The target is a Roadblock/LC7 domain-containing protein from a Nitrosopumilaceae archaeon.

Target sequence: MLSLLPAQITETLDKECAKWLKRSNVIFIRVLNPLGRPVSGGFKDKAPKMSKEREKTLFSQLRLDSTMRKEFNEYLGELDYTIAKRKKMTVISVPITDYLVVVAVKNEENAKKLAEKLIIKFGKIFA

Starting antibody Fv, with heavy (HC) and light (LC) chains each numbered sequentially: VH: QVQLVESGGGVVQPGRSLRLSCAASGFTLSNYNMHWVRQAPGKGLEWVAVMFRYGHLIDYVDSVKGRFTISRDNSKNTLYLQMNRLRAEDTAVYYCARSYFYVRRSKGPFLFYGMDVWGQGTTVTVSS VL: DIQMTQSPSSLSASVGDRVTITCRASQGVNKLLGWYQQKPGKAPKRLIYAASRLASGVPSRFSGSGSGTEFTLTISSVQPEDFVTYYCLQEFDTPYTFGGGTKVEIK

Modelled complex:
């Protein structure tokens, strides 16, 4: 059973995720615990029309993918981020401690820069 | 051995441009977050800009956005601040400083050291 | 933007006194706060980093405490060279912000 985050950390995560959701091209941002369960963030108004069950499946798969990639950390170094370019959006995943920050954006030309910004912002929250 | 040295300050008229340089020795500049900090005569310290070691991520204090540009030349191990459309309120001593933080992607400590090395400063005076 | 309120703006002390300087952040900054000393005409010098860690070469009379929004720099027994200006700095979120400074003056 996973421990709950301290309320102060959760409040700070919520504030940072809200800032990201104000960006015009952001579709969603989520902070996922080690089991792939969201602890912060959400979807922008009119994001993909997906049932809550489909959302759970999506985030569980993103969490699992990140966990599986850590298997090679000994040989390849720690995973900084992944970027999945899709026809409708770009999905950026950033592992920070045992959590995963996931952002989906439309029409993004510099996903690496966004990934680096996620590392800085959320890394300092979990400090 | 670790050192930062600023240069390029001077007296200029409002609306003109200056480029400040910050030469680093004893360390590789691109491995650190690099900052410009200024201090107007008789006033406190004001943070101006950062270039993060993660590549091209940059941010500025609002009063200089669109006018100032931070950049670096890794082959010369030198940081720059291009200051355009200078105003009287930009009059200050300009310092460069380095800082560092690291967050492990798995479990482990957060490493944050603050601004551990500063240059001596270079003076910019904007007056008629 | 995160505002740092530093108090007092100045204080008078005698050699040997305990001096306490406070910074309050408008939002939580975790432990990403440093304390800096500045002598007239010189660059700032790091005293304390990560809220409470003493920088190398800094005398042990200096100490820092706090996390989140409230931070304190303490000089346990002030010395003649300590009558200078002190600043806090948050590096939690850009724009990074200094406190307004505290000038420590000899009584």
């Amino acid at each position: 059973m996973l421990s709950l985050l301290p309320a102060q950390i959760t409040e700070t995560l919520d504030k940072e995720c809200a800032k990201w959701l104000k960006r015009s091209n952001v579709i969603f941002i989520r902070v996922l615990n080690p089991l792939g369960r969201p602890v912060s963030g959400g979807f922008k108004d009119k994001a993909p029309k997906m049932s809550k069950e489909r959302e759970k499946t999506l985030f569980s798969q993103l969490r699992l993918d990140s966990t599986m990639r850590k298997e090679f950390n000994e040989y390849l170094g720690e995973l900084d981020y992944t970027i999945a370019k899709r026809k409708k959006m770009t999905v950026i995943s950033v592992p920070i401690t045992d959590y995963l920050v996931v952002v989906a954006v439309k029409n993004e030309e510099n996903a690496k820069k966004l990934a680096e910004k996620l590392i800085i912002k959320f890394g300092k929250i979990f400090a | 051995q670790v050192q930062l040295v600023e240069s390029g300050g001077g007296v200029v008229q409002p609306g003109r441009s200056l480029r400040l340089s910050c030469a680093a020795s004893g360390f590789t500049l691109s491995n650190y977050n690099m900052h410009w900090v200024r201090q107007a005569p008789g006033k406190g310290l004001e943070w101006v800009a950062v270039m993060f070691r993660y590549g091209h991520l940059i941010d500025y204090v609002d009063s200089v956005k669109g006018r100032f540009t931070i950049s670096r030349d890794n082959s010369k191990n030198t940081l720059y601040l291009q200051m355009n459309r200078l105003r009287a309120e930009d009059t200050a001593v300009y310092y460069c400083a380095r800082s560092y933080f690291y967050v492990r992607r798995s479990k482990g400590p957060f490493l944050f050291y603050g601004m551990d090395v500063w240059g001596q400063g270079t003076t910019v005076t904007v007056s008629s | 933007d995160i505002q740092m309120t530093q108090s007092p703006s100045s204080l008078s002390a005698s050699v040997g006194d305990r001096v306490t300087i406070t910074c309050r952040a408008s939002q939580g900054v975790n432990k990403l706060l440093g304390w800096y000393q500045q002598k007239p005409g010189k660059a700032p010098k790091r005293l304390i980093y990560a809220a409470s860690r003493l920088a190398s070469g800094v005398p042990s009379r200096f100490s820092g405490s706090g996390s989140g929004t409230e931070f304190t720099l303490t000089i346990s027994s002030v010395q003649p060279e300590d009558f200078v200006t002190y600043y806090c700095l948050q590096e939690f979120d850009t724009p990074y912000t200094f406190g307004g400074g505290t000038k420590v003056e000899i009584k």

All structures here are predicted, and every binding outcome is computed from them rather than measured.

## Trial 1: Two tyrosines and a leucine

Problem: How does HC Tyr54→Phe + HC Tyr102→Phe + LC Leu32→Ile compare with the starting design?

Solution: It ranks far worse, so the start remains the incumbent. Originally, HC Tyr54 rests against target Glu116, HC Tyr102 hydrogen-bonds to Glu78, and LC Leu32 touches Lys124. The variant cannot be placed reliably, and no single mutation can be blamed.

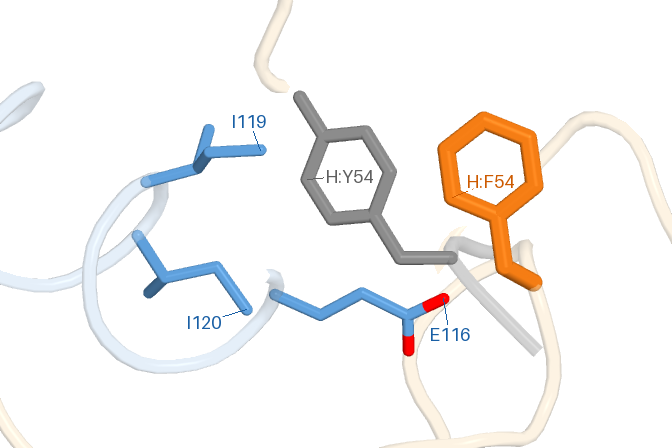
HC Tyr54→Phe is overlaid on the earlier pose near target Glu116, Ile119 and Ile120, with the old side chain gray, the new one orange and the target's residues blue. The close-ups each come from a single predicted structure, whose polar contacts are dashed; the text follows the consensus of the predictions, so the two can differ.

## Trial 2: Aliphatic side chains

Problem: What does HC Leu57→Ile + LC Asn30→Leu + LC Phe92→Leu do?

Solution: The predicted effect is positive, and this becomes the incumbent. HC Ile57 keeps target Lys113, Glu116 and Lys117 and adds Ile120. LC Leu30 trades hydrogen bonds to the backbone of target Lys124 and Ala127 for packing against Gln8, Ile9, Thr12 and Ile125. LC residue 92 shifts from target Lys124 and Ile125 to Thr12. Covering more nonpolar helix surface plausibly helps, though the mutations' contributions cannot be separated.

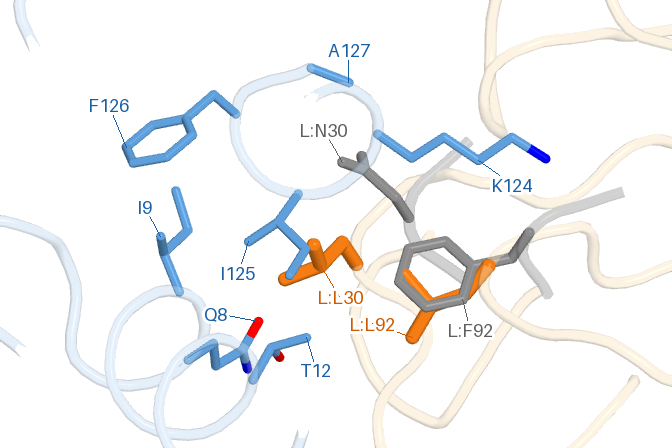
LC Asn30→Leu and LC Phe92→Leu are shown with target Gln8, Ile9, Thr12, Lys124, Ile125 and Ala127.

## Trial 3: A charge in CDR-H2

Problem: What follows from HC Phe52→Lys?

Solution: It is predicted to weaken binding greatly and is dropped. The phenyl ring lies against target Ile120, while the lysine variant has no dependable pose. A charged group is probably a poor partner for this hydrophobic spot.

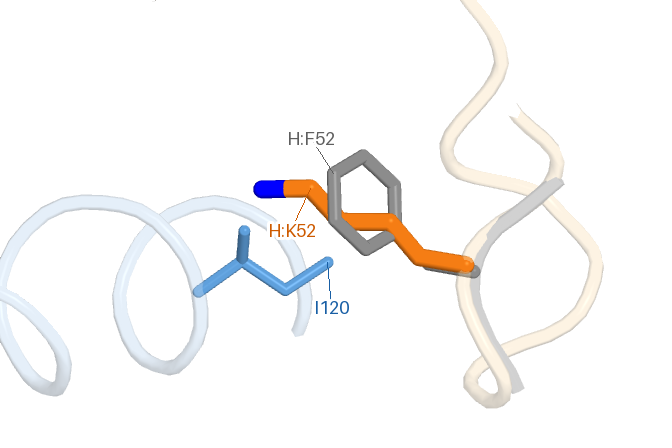
HC Phe52→Lys is overlaid on the earlier pose beside target Ile120.

## Trial 4: Hydrophobic swaps in both chains

Problem: How does HC Arg105→Ile + LC Leu30→Phe + LC Leu92→Ile fare?

Solution: It ranks much worse, and the incumbent stays. Isoleucine cannot reproduce HC Arg105's salt bridge to target Asp80, and the LC mutations reshape the side chains around target Thr12. With no trustworthy pose, the cause remains open.

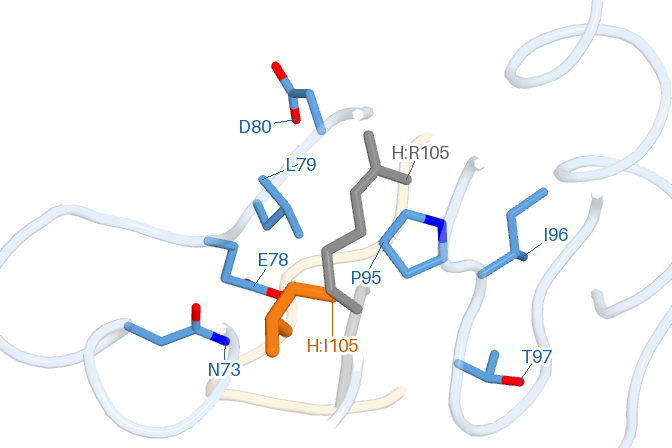
HC Arg105→Ile is overlaid on the earlier pose near target Glu78, Leu79, Asp80 and Pro95.

## Trial 5: Alanine in CDR-L3

Problem: What happens with LC Leu92→Ala?

Solution: The variant is expected to be a far weaker binder and is discarded. Leucine meets target Thr12, whereas alanine yields no convincing complex. Since phenylalanine and leucine both support a pose, this position seems to need more bulk than a methyl group.

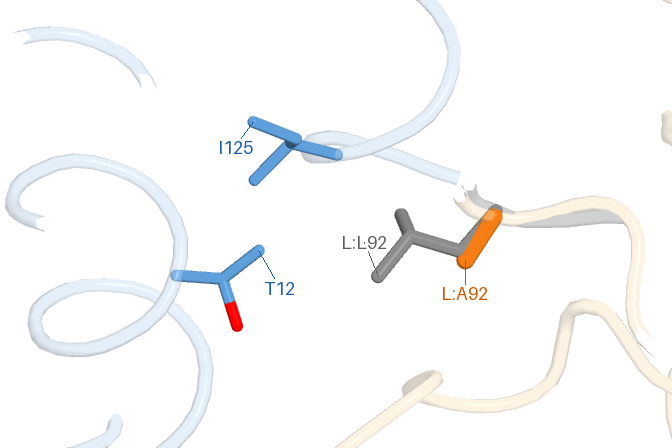
LC Leu92→Ala is overlaid on the earlier pose near target Thr12 and Ile125.

## Trial 6: Histidine in CDR-H3

Problem: Does HC Arg104→His change the ranking?

Solution: It ranks about the same and is not kept. The main-chain hydrogen bond with target Thr97 survives, and histidine adds a hydrogen bond to Glu78. This position may contribute mostly through its backbone.

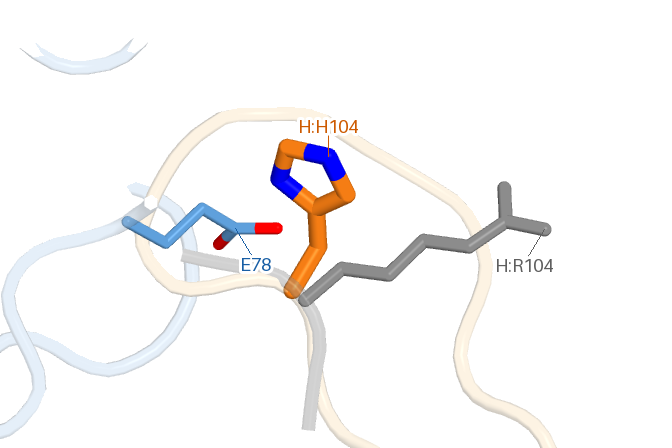
HC Arg104→His is shown with target Glu78.

## Trial 7: Removing a hydroxyl

Problem: What does HC Tyr102→Phe do alone?

Solution: The predicted effect is neutral, leaving the incumbent in place. The hydrogen bond to target Glu78 disappears, and the ring only grazes Ile119 and Lys124. Neighbors adjust: HC Arg104 switches its hydrogen bond from target Thr97 to Pro95, HC Phe110 gains Ile96, HC Val103 leaves Gly123, and HC Arg105 loses its Asp80 salt bridge. The hydroxyl looks dispensable in this background.

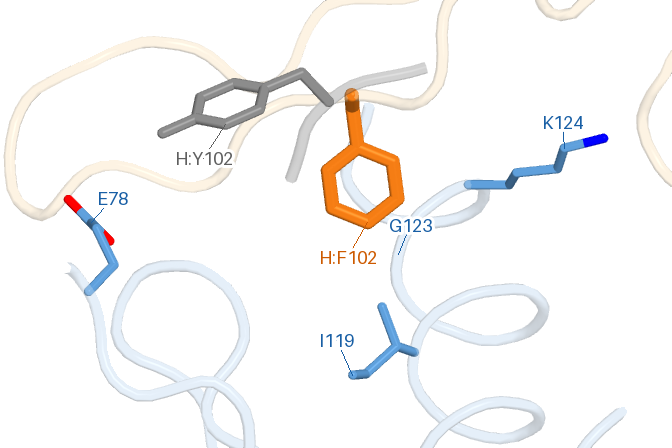
HC Tyr102→Phe is shown with target Glu78, Ile119, Gly123 and Lys124.

## Trial 8: Arginine to lysine

Problem: How does HC Arg105→Lys compare?

Solution: Predicted binding is essentially unchanged, so arginine stays. Arginine pairs with target Asp80, hydrogen-bonds with Glu78 and Leu79, and leans on Pro95, while lysine merely brushes Glu78. The contacts do not explain why losing so much costs so little.

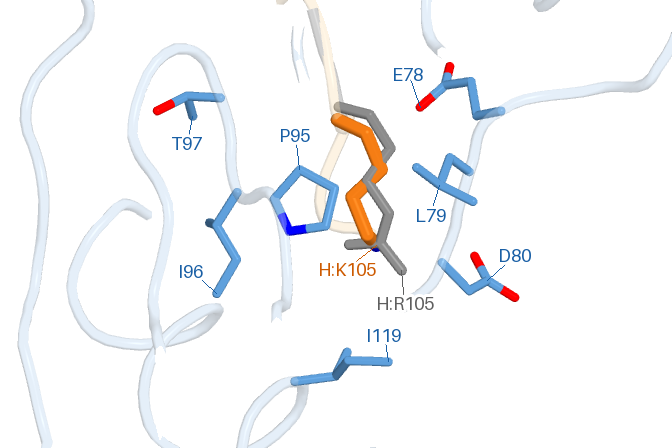
HC Arg105→Lys is shown with target Glu78, Leu79, Asp80 and Pro95.

## Trial 9: Near the target's C-terminus

Problem: What comes of HC Phe110→Tyr?

Solution: The ranking holds level, and the mutation is set aside. Phenylalanine skims target Ala127, whereas tyrosine sits against Phe126 and Ala127 and hydrogen-bonds to the Lys124 backbone. HC Arg105 also picks up packing with target Leu79. The new bond may only repay the cost of taking a hydroxyl out of water.

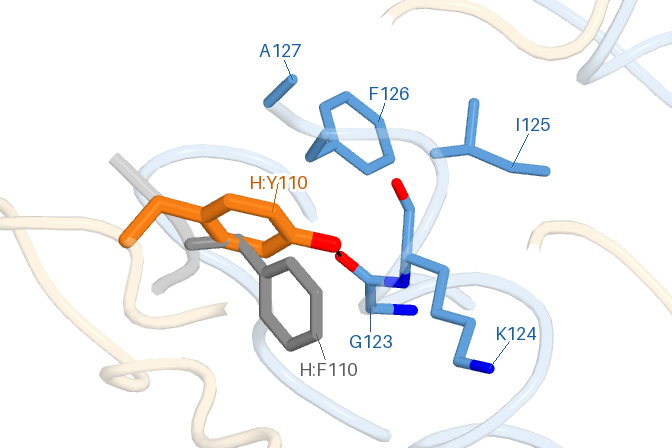
HC Phe110→Tyr is shown with target Lys124, Phe126 and Ala127.

## Trial 10: Tyrosine in CDR-H2

Problem: What is the effect of HC Phe52→Tyr?

Solution: It is predicted to strengthen binding and joins the incumbent. Both rings lie against target Ile120, so the contacts do not account for the gain. Together with the lysine result, this suggests that an aromatic ring suits the site.

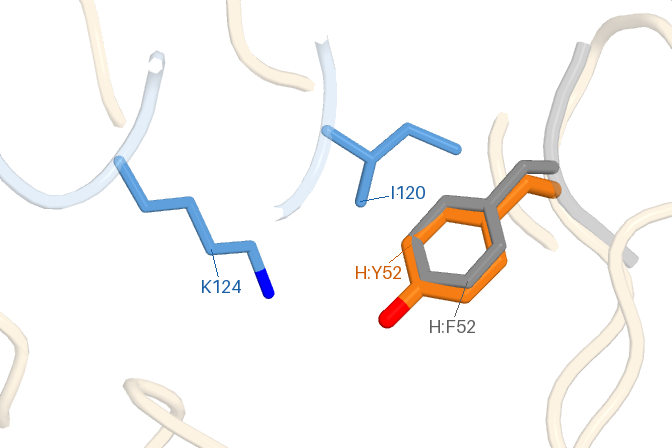
HC Phe52→Tyr is shown with target Ile120 and Lys124.

## Trial 11: From ring to branched chain

Problem: How does HC Tyr54→Ile fare?

Solution: This variant ranks better and takes over as incumbent. Isoleucine touches target Glu116 and Ile120, as tyrosine does, and LC Thr94 gains a hydrogen bond to target Lys121. The smaller side chain may let the Fv settle more snugly along the helix.

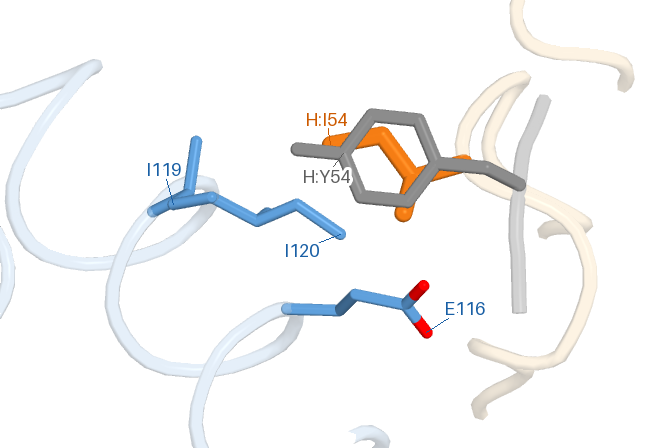
HC Tyr54→Ile is shown with target Glu116, Ile119 and Ile120.

## Trial 12: A ring in CDR-L1

Problem: What does LC Leu32→Phe bring?

Solution: The predicted effect is negligible, and leucine is retained. Either side chain rests against target Lys124, presumably along its hydrocarbon stem, so the extra bulk finds no new partner. Meanwhile, LC Leu92 loses touch with target Thr12.

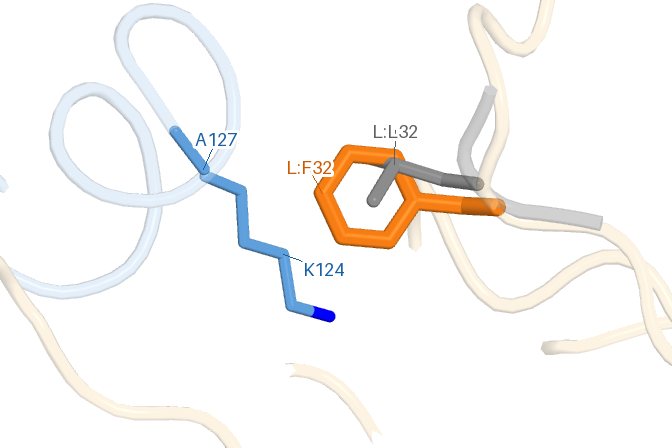
LC Leu32→Phe is shown with target Lys124 and Ala127.

## Trial 13: Aspartate and glycine

Problem: What results from HC Asn33→Asp + HC Ser106→Gly?

Solution: The pair is expected to make a stronger binder, and both are carried forward. HC residue 33 has no consistent target contact before or after. In the incumbent, HC Ser106 has none either, while glycine lightly touches target Thr97 and Asp98. HC Arg105 also gains a hydrogen bond to the target's Leu79 backbone. Glycine may ease the loop's fit, but neither mutation is tested alone.

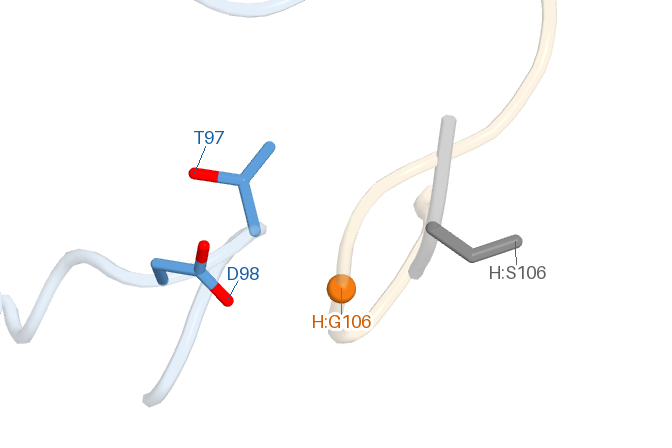
HC Ser106→Gly is shown with target Thr97 and Asp98.

## Trial 14: Glycine to leucine

Problem: Does LC Gly28→Leu make a difference?

Solution: It ranks roughly level with the incumbent and is left out. Glycine just reaches target Thr12, while leucine lies against Gln8 and Glu11. LC Leu92 shifts from target Thr12 to Lys124 and Ile125. These polar surface neighbors probably offer the added leucine little reward.

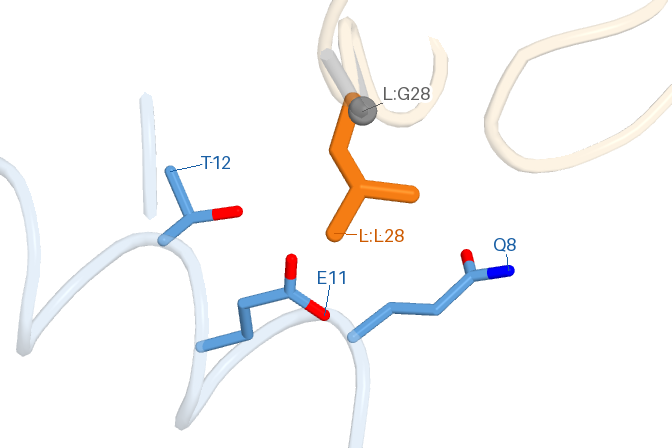
LC Gly28→Leu is shown with target Gln8, Glu11 and Thr12.

## What this target wants

The best design comes from trial 13, ranks far better than the start, and has a confidently predicted interface. It carries HC Asn33→Asp + Phe52→Tyr + Tyr54→Ile + Leu57→Ile + Ser106→Gly and LC Asn30→Leu + Phe92→Leu.

Final sequence: VH: QVQLVESGGGVVQPGRSLRLSCAASGFTLSNYDMHWVRQAPGKGLEWVAVMYRIGHIIDYVDSVKGRFTISRDNSKNTLYLQMNRLRAEDTAVYYCARSYFYVRRGKGPFLFYGMDVWGQGTTVTVSS VL: DIQMTQSPSSLSASVGDRVTITCRASQGVLKLLGWYQQKPGKAPKRLIYAASRLASGVPSRFSGSGSGTEFTLTISSVQPEDFVTYYCLQELDTPYTFGGGTKVEIK

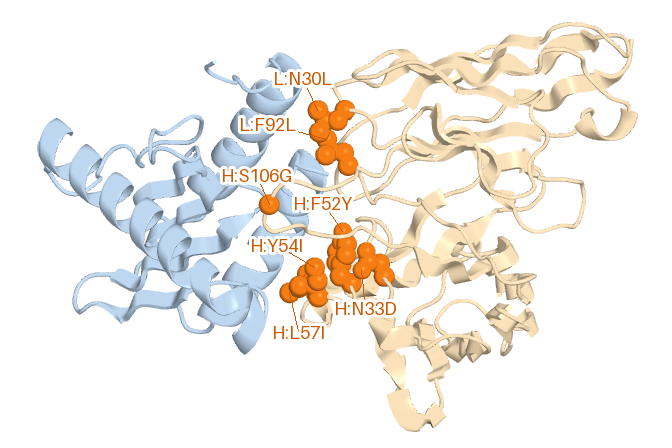
The final complex shows the target in pale blue, the binder in pale orange, and side chains that differ from the start as orange spheres.

The predictions favor hydrophobic coverage of the target's helices. Target Ile120 is central, met by HC Tyr52, Ile54, Ile57 and Phe101. The patch around target Ile9, Thr12 and Ile125 suits leucines at LC 30 and 92, although those arrived together with HC Ile57.

Polar contacts frame this core. LC Asp93 pairs with target Lys19 and Lys121, despite sitting near the like-charged Glu16, while LC Glu91 and Tyr96 hydrogen-bond to Lys124. HC Arg105 and Lys107 pair with target Asp80 and Asp98, though lysine serves about as well at HC 105.

The predictions argue most clearly against lysine at HC 52 and alanine at LC 92. Extra contacts at the margins, as from HC Tyr110 or LC Leu28, bring no predicted advantage.